# Mutating a helical minibinder against a phage protein

A tyrosine sat in a short loop of the target, a phage protein, with a glutamate beside it and strands carrying leucine, methionine, valine and histidine nearby. Tyrosine offers a partner both a broad aromatic face and a hydroxyl group that can form hydrogen bonds.

Target sequence: MSNIDKQALTKVYVTKYALTEGPFSIDAEILYEGLMAVYSVNGYLNHVHGKDFWLTEQEALADCERRRQAKIKSLEKQKSKLEKMTFAIKEVLS

Starting minibinder, 93 residues: SSIRADARRLKREAGGGPLTDELFEQLIRIVKKFLRQQGVSESDRDKVAGFMRSQSAAHKEILFDHFLDVMIKEDFAFAFRLSMALLKGAERQ

A model of the two together, with the target as the first chain:
């Protein structure tokens, strides 16, 4: 059966989904020296770890910007790769 | 076998099904192997294992998912930090 969370809750700022659904804040249980955060949404337990959550809004917003810039750089690289791509039809023997 | 290979094998065996005591014990064995490779003493490895066993069912599921994820990705710096946080938890009893 599911356990009821009895630990004190701390507001955290989740950036895991910054580039899709956006960053959000939520009250979470902090575990293991701040390495993990657990929270509930509509009765479902969720967790995040590492650099996917922050204790301050400032840190989270900075991480959102880092994620945006990294994604933009990745897309520019992929655009260049596609512009240079050539095609030759290969025969697949069976 | 490598830590990554062991972690991938355990994840496949779990198959997204319920976490059993046997699956969690397999995780503990992988964590102890990892820590041995990192030079952690047998005493400290046993403390980490004991603390993992003492976690609630919900926290065991979180540990299982995260340790496997980081070990499969070979983020061994994070895996070590998590293990040391567990050791600290064991020592704070």

All structures and outcomes described here were computed, and none was measured in the laboratory. Each variant was made from the best design so far, called the template, and compared with it. The starting design, which served as the first template, could not be placed reliably on the target.

## H66Y

The binder's His66, in helix 4, was replaced by tyrosine, a larger aromatic residue. Like every residue of the starting design, it had no contacts that could be assigned. The variant scored about level with the template and was not kept. Tyr66 lay against the target's Met36 and His49 and formed a hydrogen bond with the latter, so plausible contacts were not enough to raise the ranking.

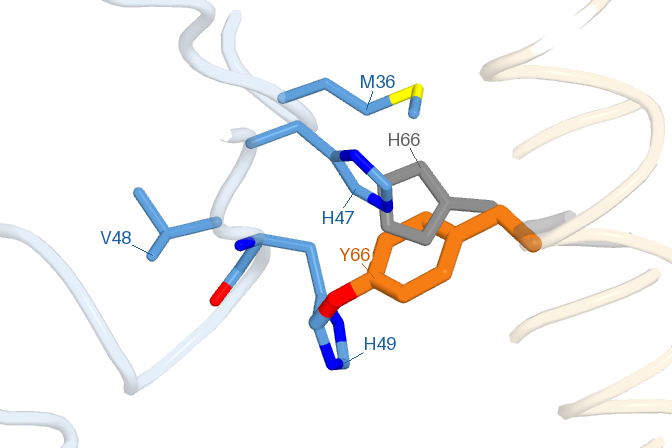
H66Y near the target's Met36, His47, Val48 and His49, with the old side chain in gray, the new one in orange and target residues in blue. Throughout, dashed lines are the polar contacts of just the one model drawn; some don't hold up in repeat predictions, and the text doesn't count them.

## L86F

In helix 5 of the binder, Leu86, whose partners were unknown, became phenylalanine. Predicted binding was essentially unchanged, and the template stayed. Phe86 rested on Tyr32, the target's loop tyrosine, but pairing the rings brought no evident advantage over leucine.

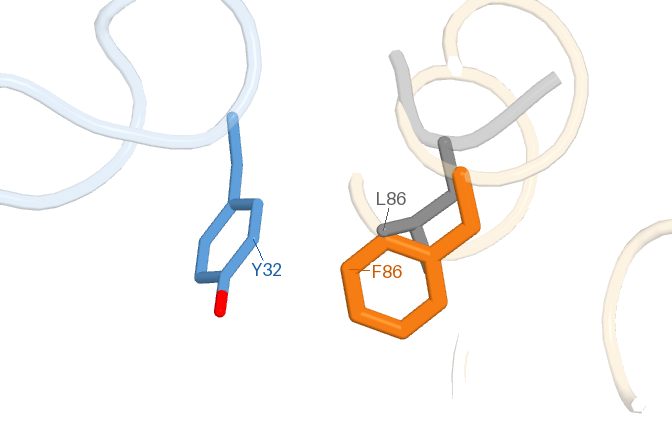
L86F beside the target's Tyr32.

## E61V

This mutation exchanged the binder's acidic Glu61, in helix 4 and without defined contacts, for a small hydrophobic valine. The variant ranked alongside the template and was set aside. Val61 made no consistent contact with the target, which may explain why losing the charge mattered so little.

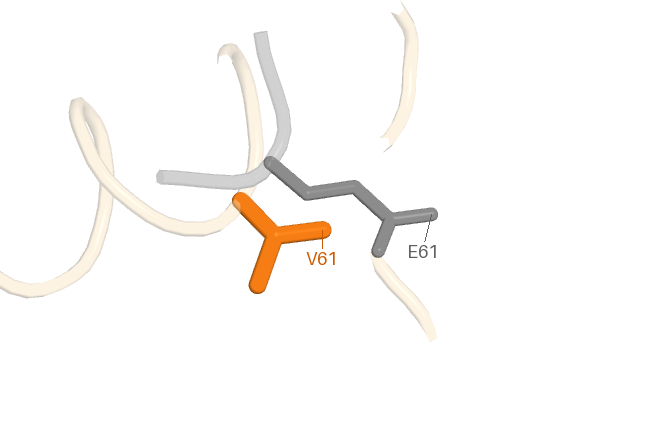
E61V, with no target residue close enough to be drawn.

## L86Q

The binder's Leu86, still without assigned partners, was changed to glutamine, which is similar in bulk but polar. The variant scored below the template and had no reliable placement. Since phenylalanine had been tolerated here, a reasonable inference is that the position preferred a hydrophobic side chain.

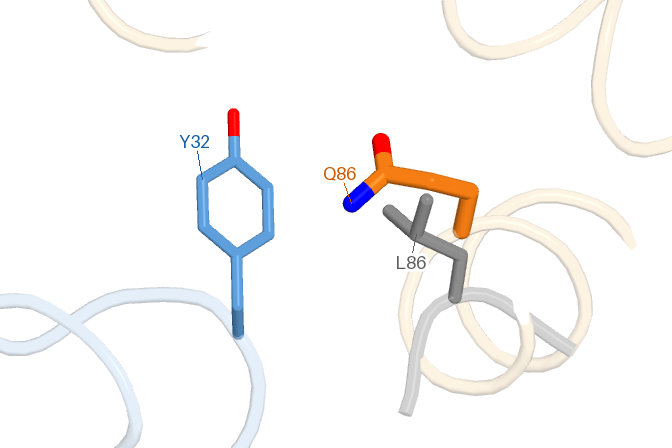
L86Q beside the target's Tyr32.

## H59I/K88H

The binder's His59 in helix 4 became isoleucine, and its Lys88 in helix 5 became histidine. Neither original residue had known contacts. Together the mutations left the ranking about where it was, and neither was retained. The binding geometry remained uncertain, so contacts could not show whether both were neutral or one offset the other.

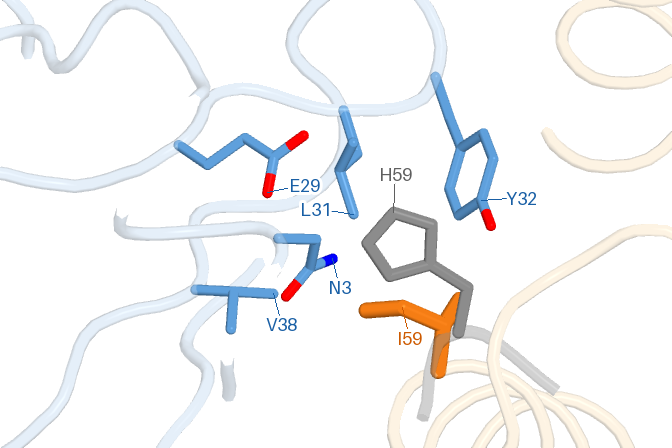
H59I with the target's Asn3, Glu29, Leu31, Tyr32 and Val38.

## L82V

Leu82, another helix 5 residue of the binder with no established partners, was shortened to valine. The result was a near tie, and leucine stayed. This variant also lacked a dependable position on the target, leaving no structural explanation.

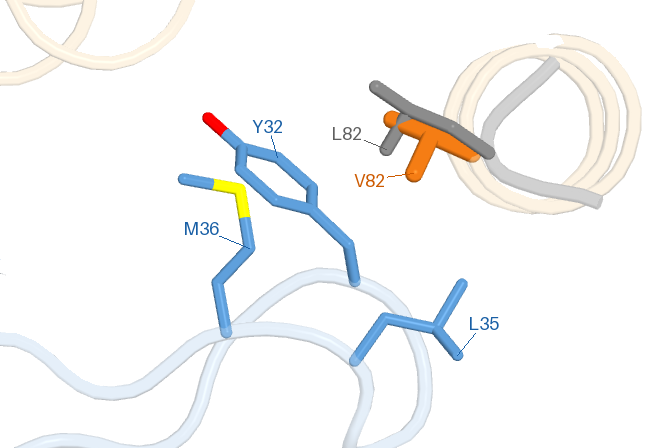
L82V with the target's Tyr32, Leu35 and Met36.

## I62F/K88R

Phenylalanine replaced the binder's Ile62 in helix 4, while arginine replaced its Lys88. Contacts for the old residues were again undefined. The pair was predicted to improve binding, and this variant became the template.

The binder now had a well-defined placement. Phe62 lay on the target's strand residues Met36, Val38 and His47, and Arg88 formed a salt bridge with the target's Glu33. An aromatic ring can cover a nonpolar patch, and arginine's flat, charged end pairs well with a carboxylate. Either could have helped, but neither mutation was tested alone.

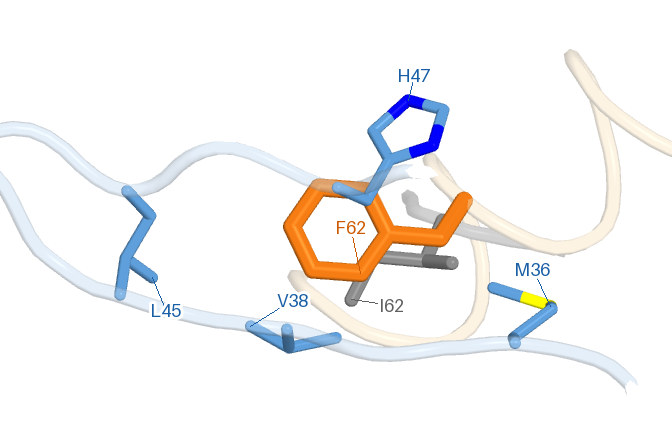
I62F with the target's Met36, Val38, Leu45 and His47.

## A85F

In the new template, the binder's Ala85 in helix 5 sat against the target's Tyr32 and Glu33. Changing it to phenylalanine sent the variant far below the template. The binder could no longer be positioned with confidence, which suggests that the ring did not fit where the helix approached the target's loop.

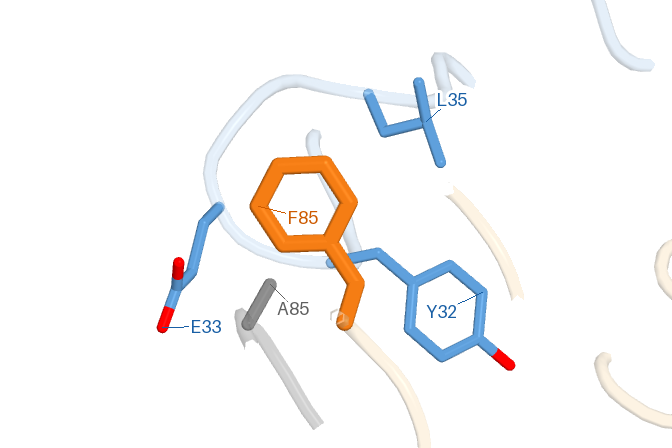
A85F with the target's Tyr32, Glu33 and Leu35.

## H66Y/A85H

This variant combined tyrosine at binder position 66 with histidine at position 85. His66 had touched the target's Leu35, Met36 and His49, with a hydrogen bond to His49, while Ala85 had met Tyr32 and Glu33. The variant ranked far lower than the template and lost its defined placement. Crowding at position 85 is a likely cause, given A85F and the earlier neutrality of H66Y. However, H66Y had been tested alone only on a different template, so its share remained unknown.

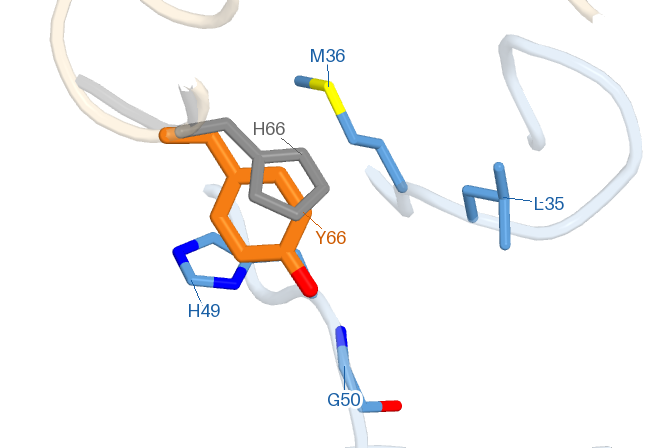
H66Y, with the variant laid onto the earlier design's pose, near the target's Leu35, Met36, His49 and Gly50.

## L82W

The binder's Leu82, which nestled against the target's Tyr32 and Leu35, was enlarged to tryptophan. The mutation was predicted to impair binding, and no trustworthy complex emerged. The bulky indole was probably too large for this spot, whereas the smaller valine had made little difference in the starting design.

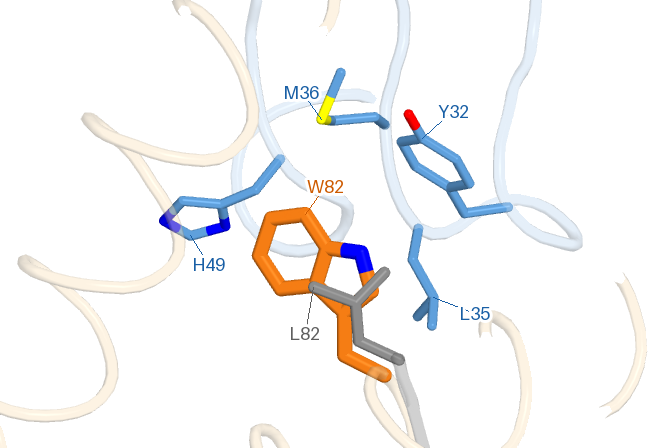
L82W with the target's Tyr32, Leu35, Met36 and His49.

## L63F

Leu63, in helix 4 of the binder, also touched the target's Tyr32. With phenylalanine in its place, the variant scored below the template. Phe63 still reached Tyr32, but elsewhere the binder's Asp69 lost contact with the target's His49. The larger ring may have nudged the helix, with a cost farther along it.

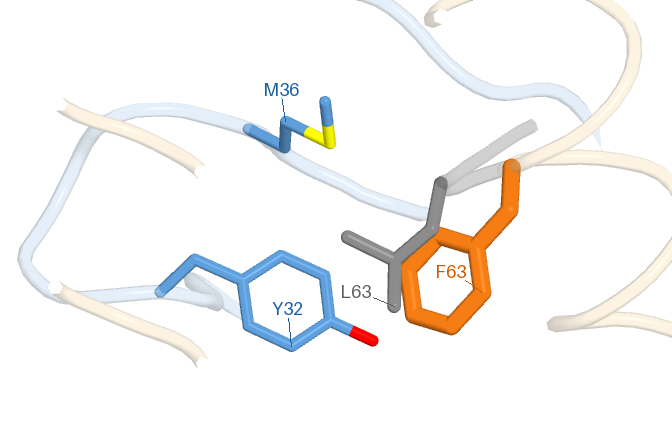
L63F with the target's Tyr32 and Met36.

## L63I

The same binder leucine, next to the target's Tyr32, was changed to its isomer isoleucine. The ranking hardly moved, and the template kept Leu63. Ile63 preserved the Tyr32 contact. Taken with L63F, this suggests that an aliphatic side chain of this size mattered more than its exact branching.

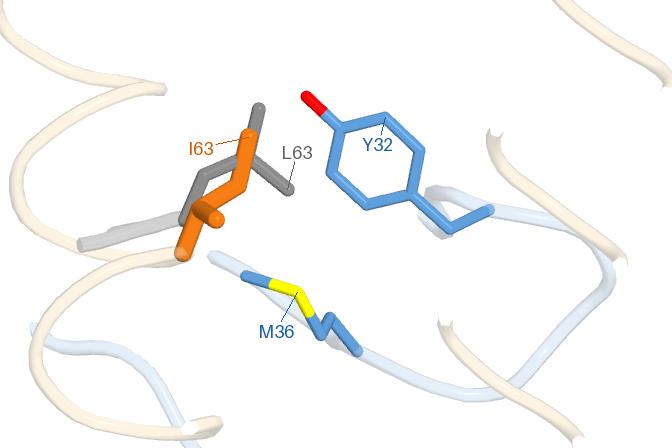
L63I with the target's Tyr32 and Met36.

## H66T

The binder's His66, which contacted the target's Leu35 and Met36 and hydrogen-bonded to its His49, was replaced by the smaller threonine. This variant scored far above the template and took its place.

Thr66 remained against Met36 and His49, without the Leu35 contact or the hydrogen bond. Instead, the binder's Asp69 gained a hydrogen bond to His49. A compact residue may have let that target histidine settle against the aspartate, an opportunity that the larger tyrosine would not have offered. A mutation can thus lose contacts of its own while the predicted interface improves.

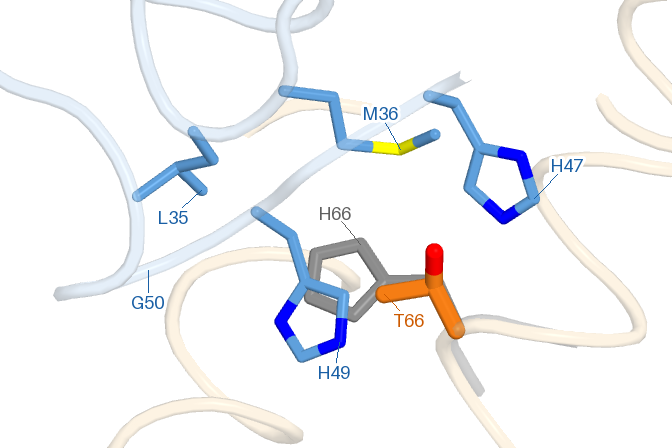
H66T with the target's Leu35, Met36, His47, His49 and Gly50.

## F62A

The binder's Phe62, by now spread across the target's Met36, Val38, Leu45 and His47, was cut back to alanine. The variant ranked higher and became the template.

Ala62 touched only His47, but its neighbors gained contacts. The binder's His59 formed a hydrogen bond with the target's Glu29, its Leu63 reached Met36, and its Asp65 formed a hydrogen bond with His47. Removing the ring plausibly let helix 4 sit closer to the strands. Although phenylalanine had arrived in a favorable pair of mutations, it was not needed in this background.

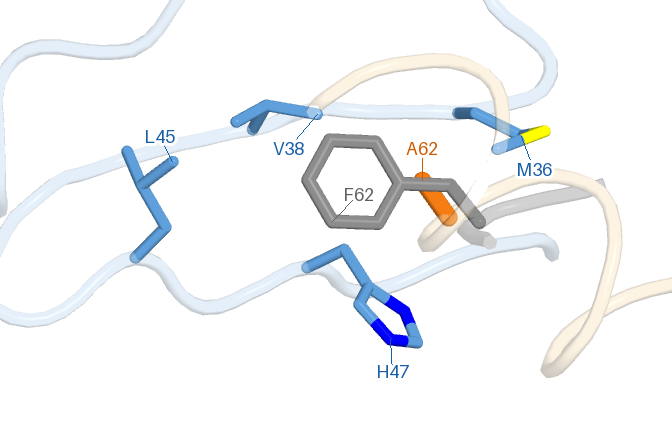
F62A with the target's Met36, Val38, Leu45 and His47.

## A85I

Isoleucine replaced the binder's Ala85, which still faced the target's Tyr32 and Glu33. Predicted binding weakened, so alanine was retained. Ile85 kept both contacts and added the target's Leu35. Every variant with a larger residue here had ranked lower, so the likely reason is that extra bulk hindered the helix's approach to the loop.

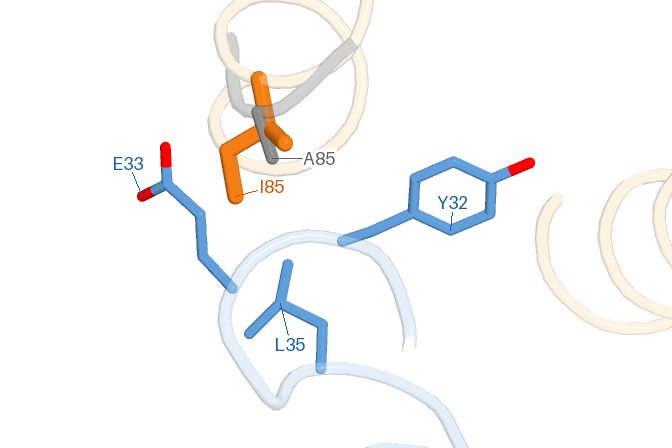
A85I with the target's Tyr32, Glu33 and Leu35.

## K11R/A58T

The binder's Lys11, in helix 1 and without lasting target contact, became arginine. Its Ala58, in helix 4 and only grazing the target's Leu45, became threonine. The variant scored about the same as the template and was not adopted. Arg11 likewise found no regular partner, while Thr58 made fuller contact with Leu45, apparently too peripheral a change to matter.

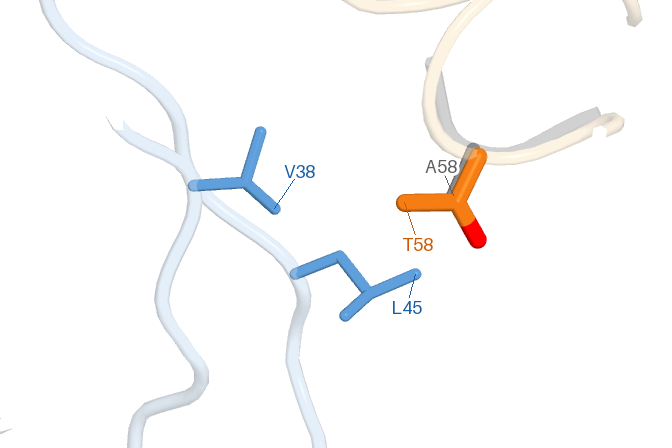
A58T with the target's Val38 and Leu45.

## The highest-ranked design

The best design was the F62A variant, which differed from the start by I62A/H66T/K88R. It ranked far above the starting design, and its interface was predicted with confidence.

Final sequence: SSIRADARRLKREAGGGPLTDELFEQLIRIVKKFLRQQGVSESDRDKVAGFMRSQSAAHKEALFDTFLDVMIKEDFAFAFRLSMALLRGAERQ

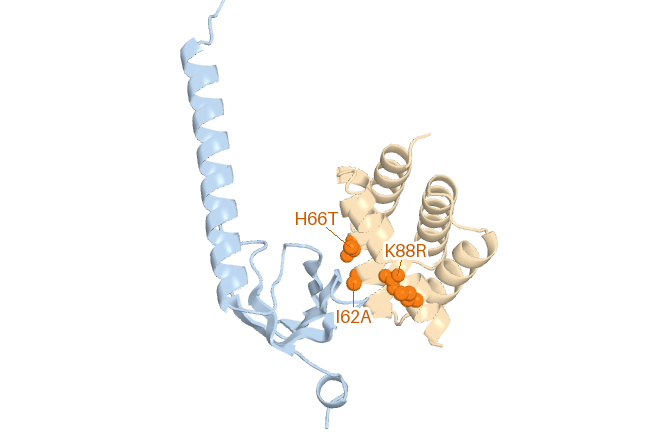
The whole final complex, with the target in pale blue, the binder in pale orange and the side chains that differ from the start as orange spheres.

## What this target wants from a binder

The predictions favored a hydrophobic cradle for the target's Tyr32, built from the binder's Leu63, Leu82, Ala85 and Leu86, with a hydrogen bond from its Gln55. Medium aliphatic side chains suited positions 63 and 82, alanine suited 85, and position 86 accepted leucine or phenylalanine. Nearby, the binder's Phe78 and Arg81 covered the target's Leu35, and Arg88 paired with Glu33, although none of these contributions was isolated.

Along the target's strands, the predictions favored small residues on helix 4, namely alanine at 62 and threonine at 66. With these in place, the binder's His59, Asp65 and Asp69 formed hydrogen bonds to the target's Glu29, His47 and His49, respectively.

The changes to avoid were added bulk at binder position 85, tryptophan at 82, phenylalanine at 63 and polar glutamine at 86. Overall, modelled binding was best with compact side chains where the helices met the target and polar partners within reach of its histidines and glutamates.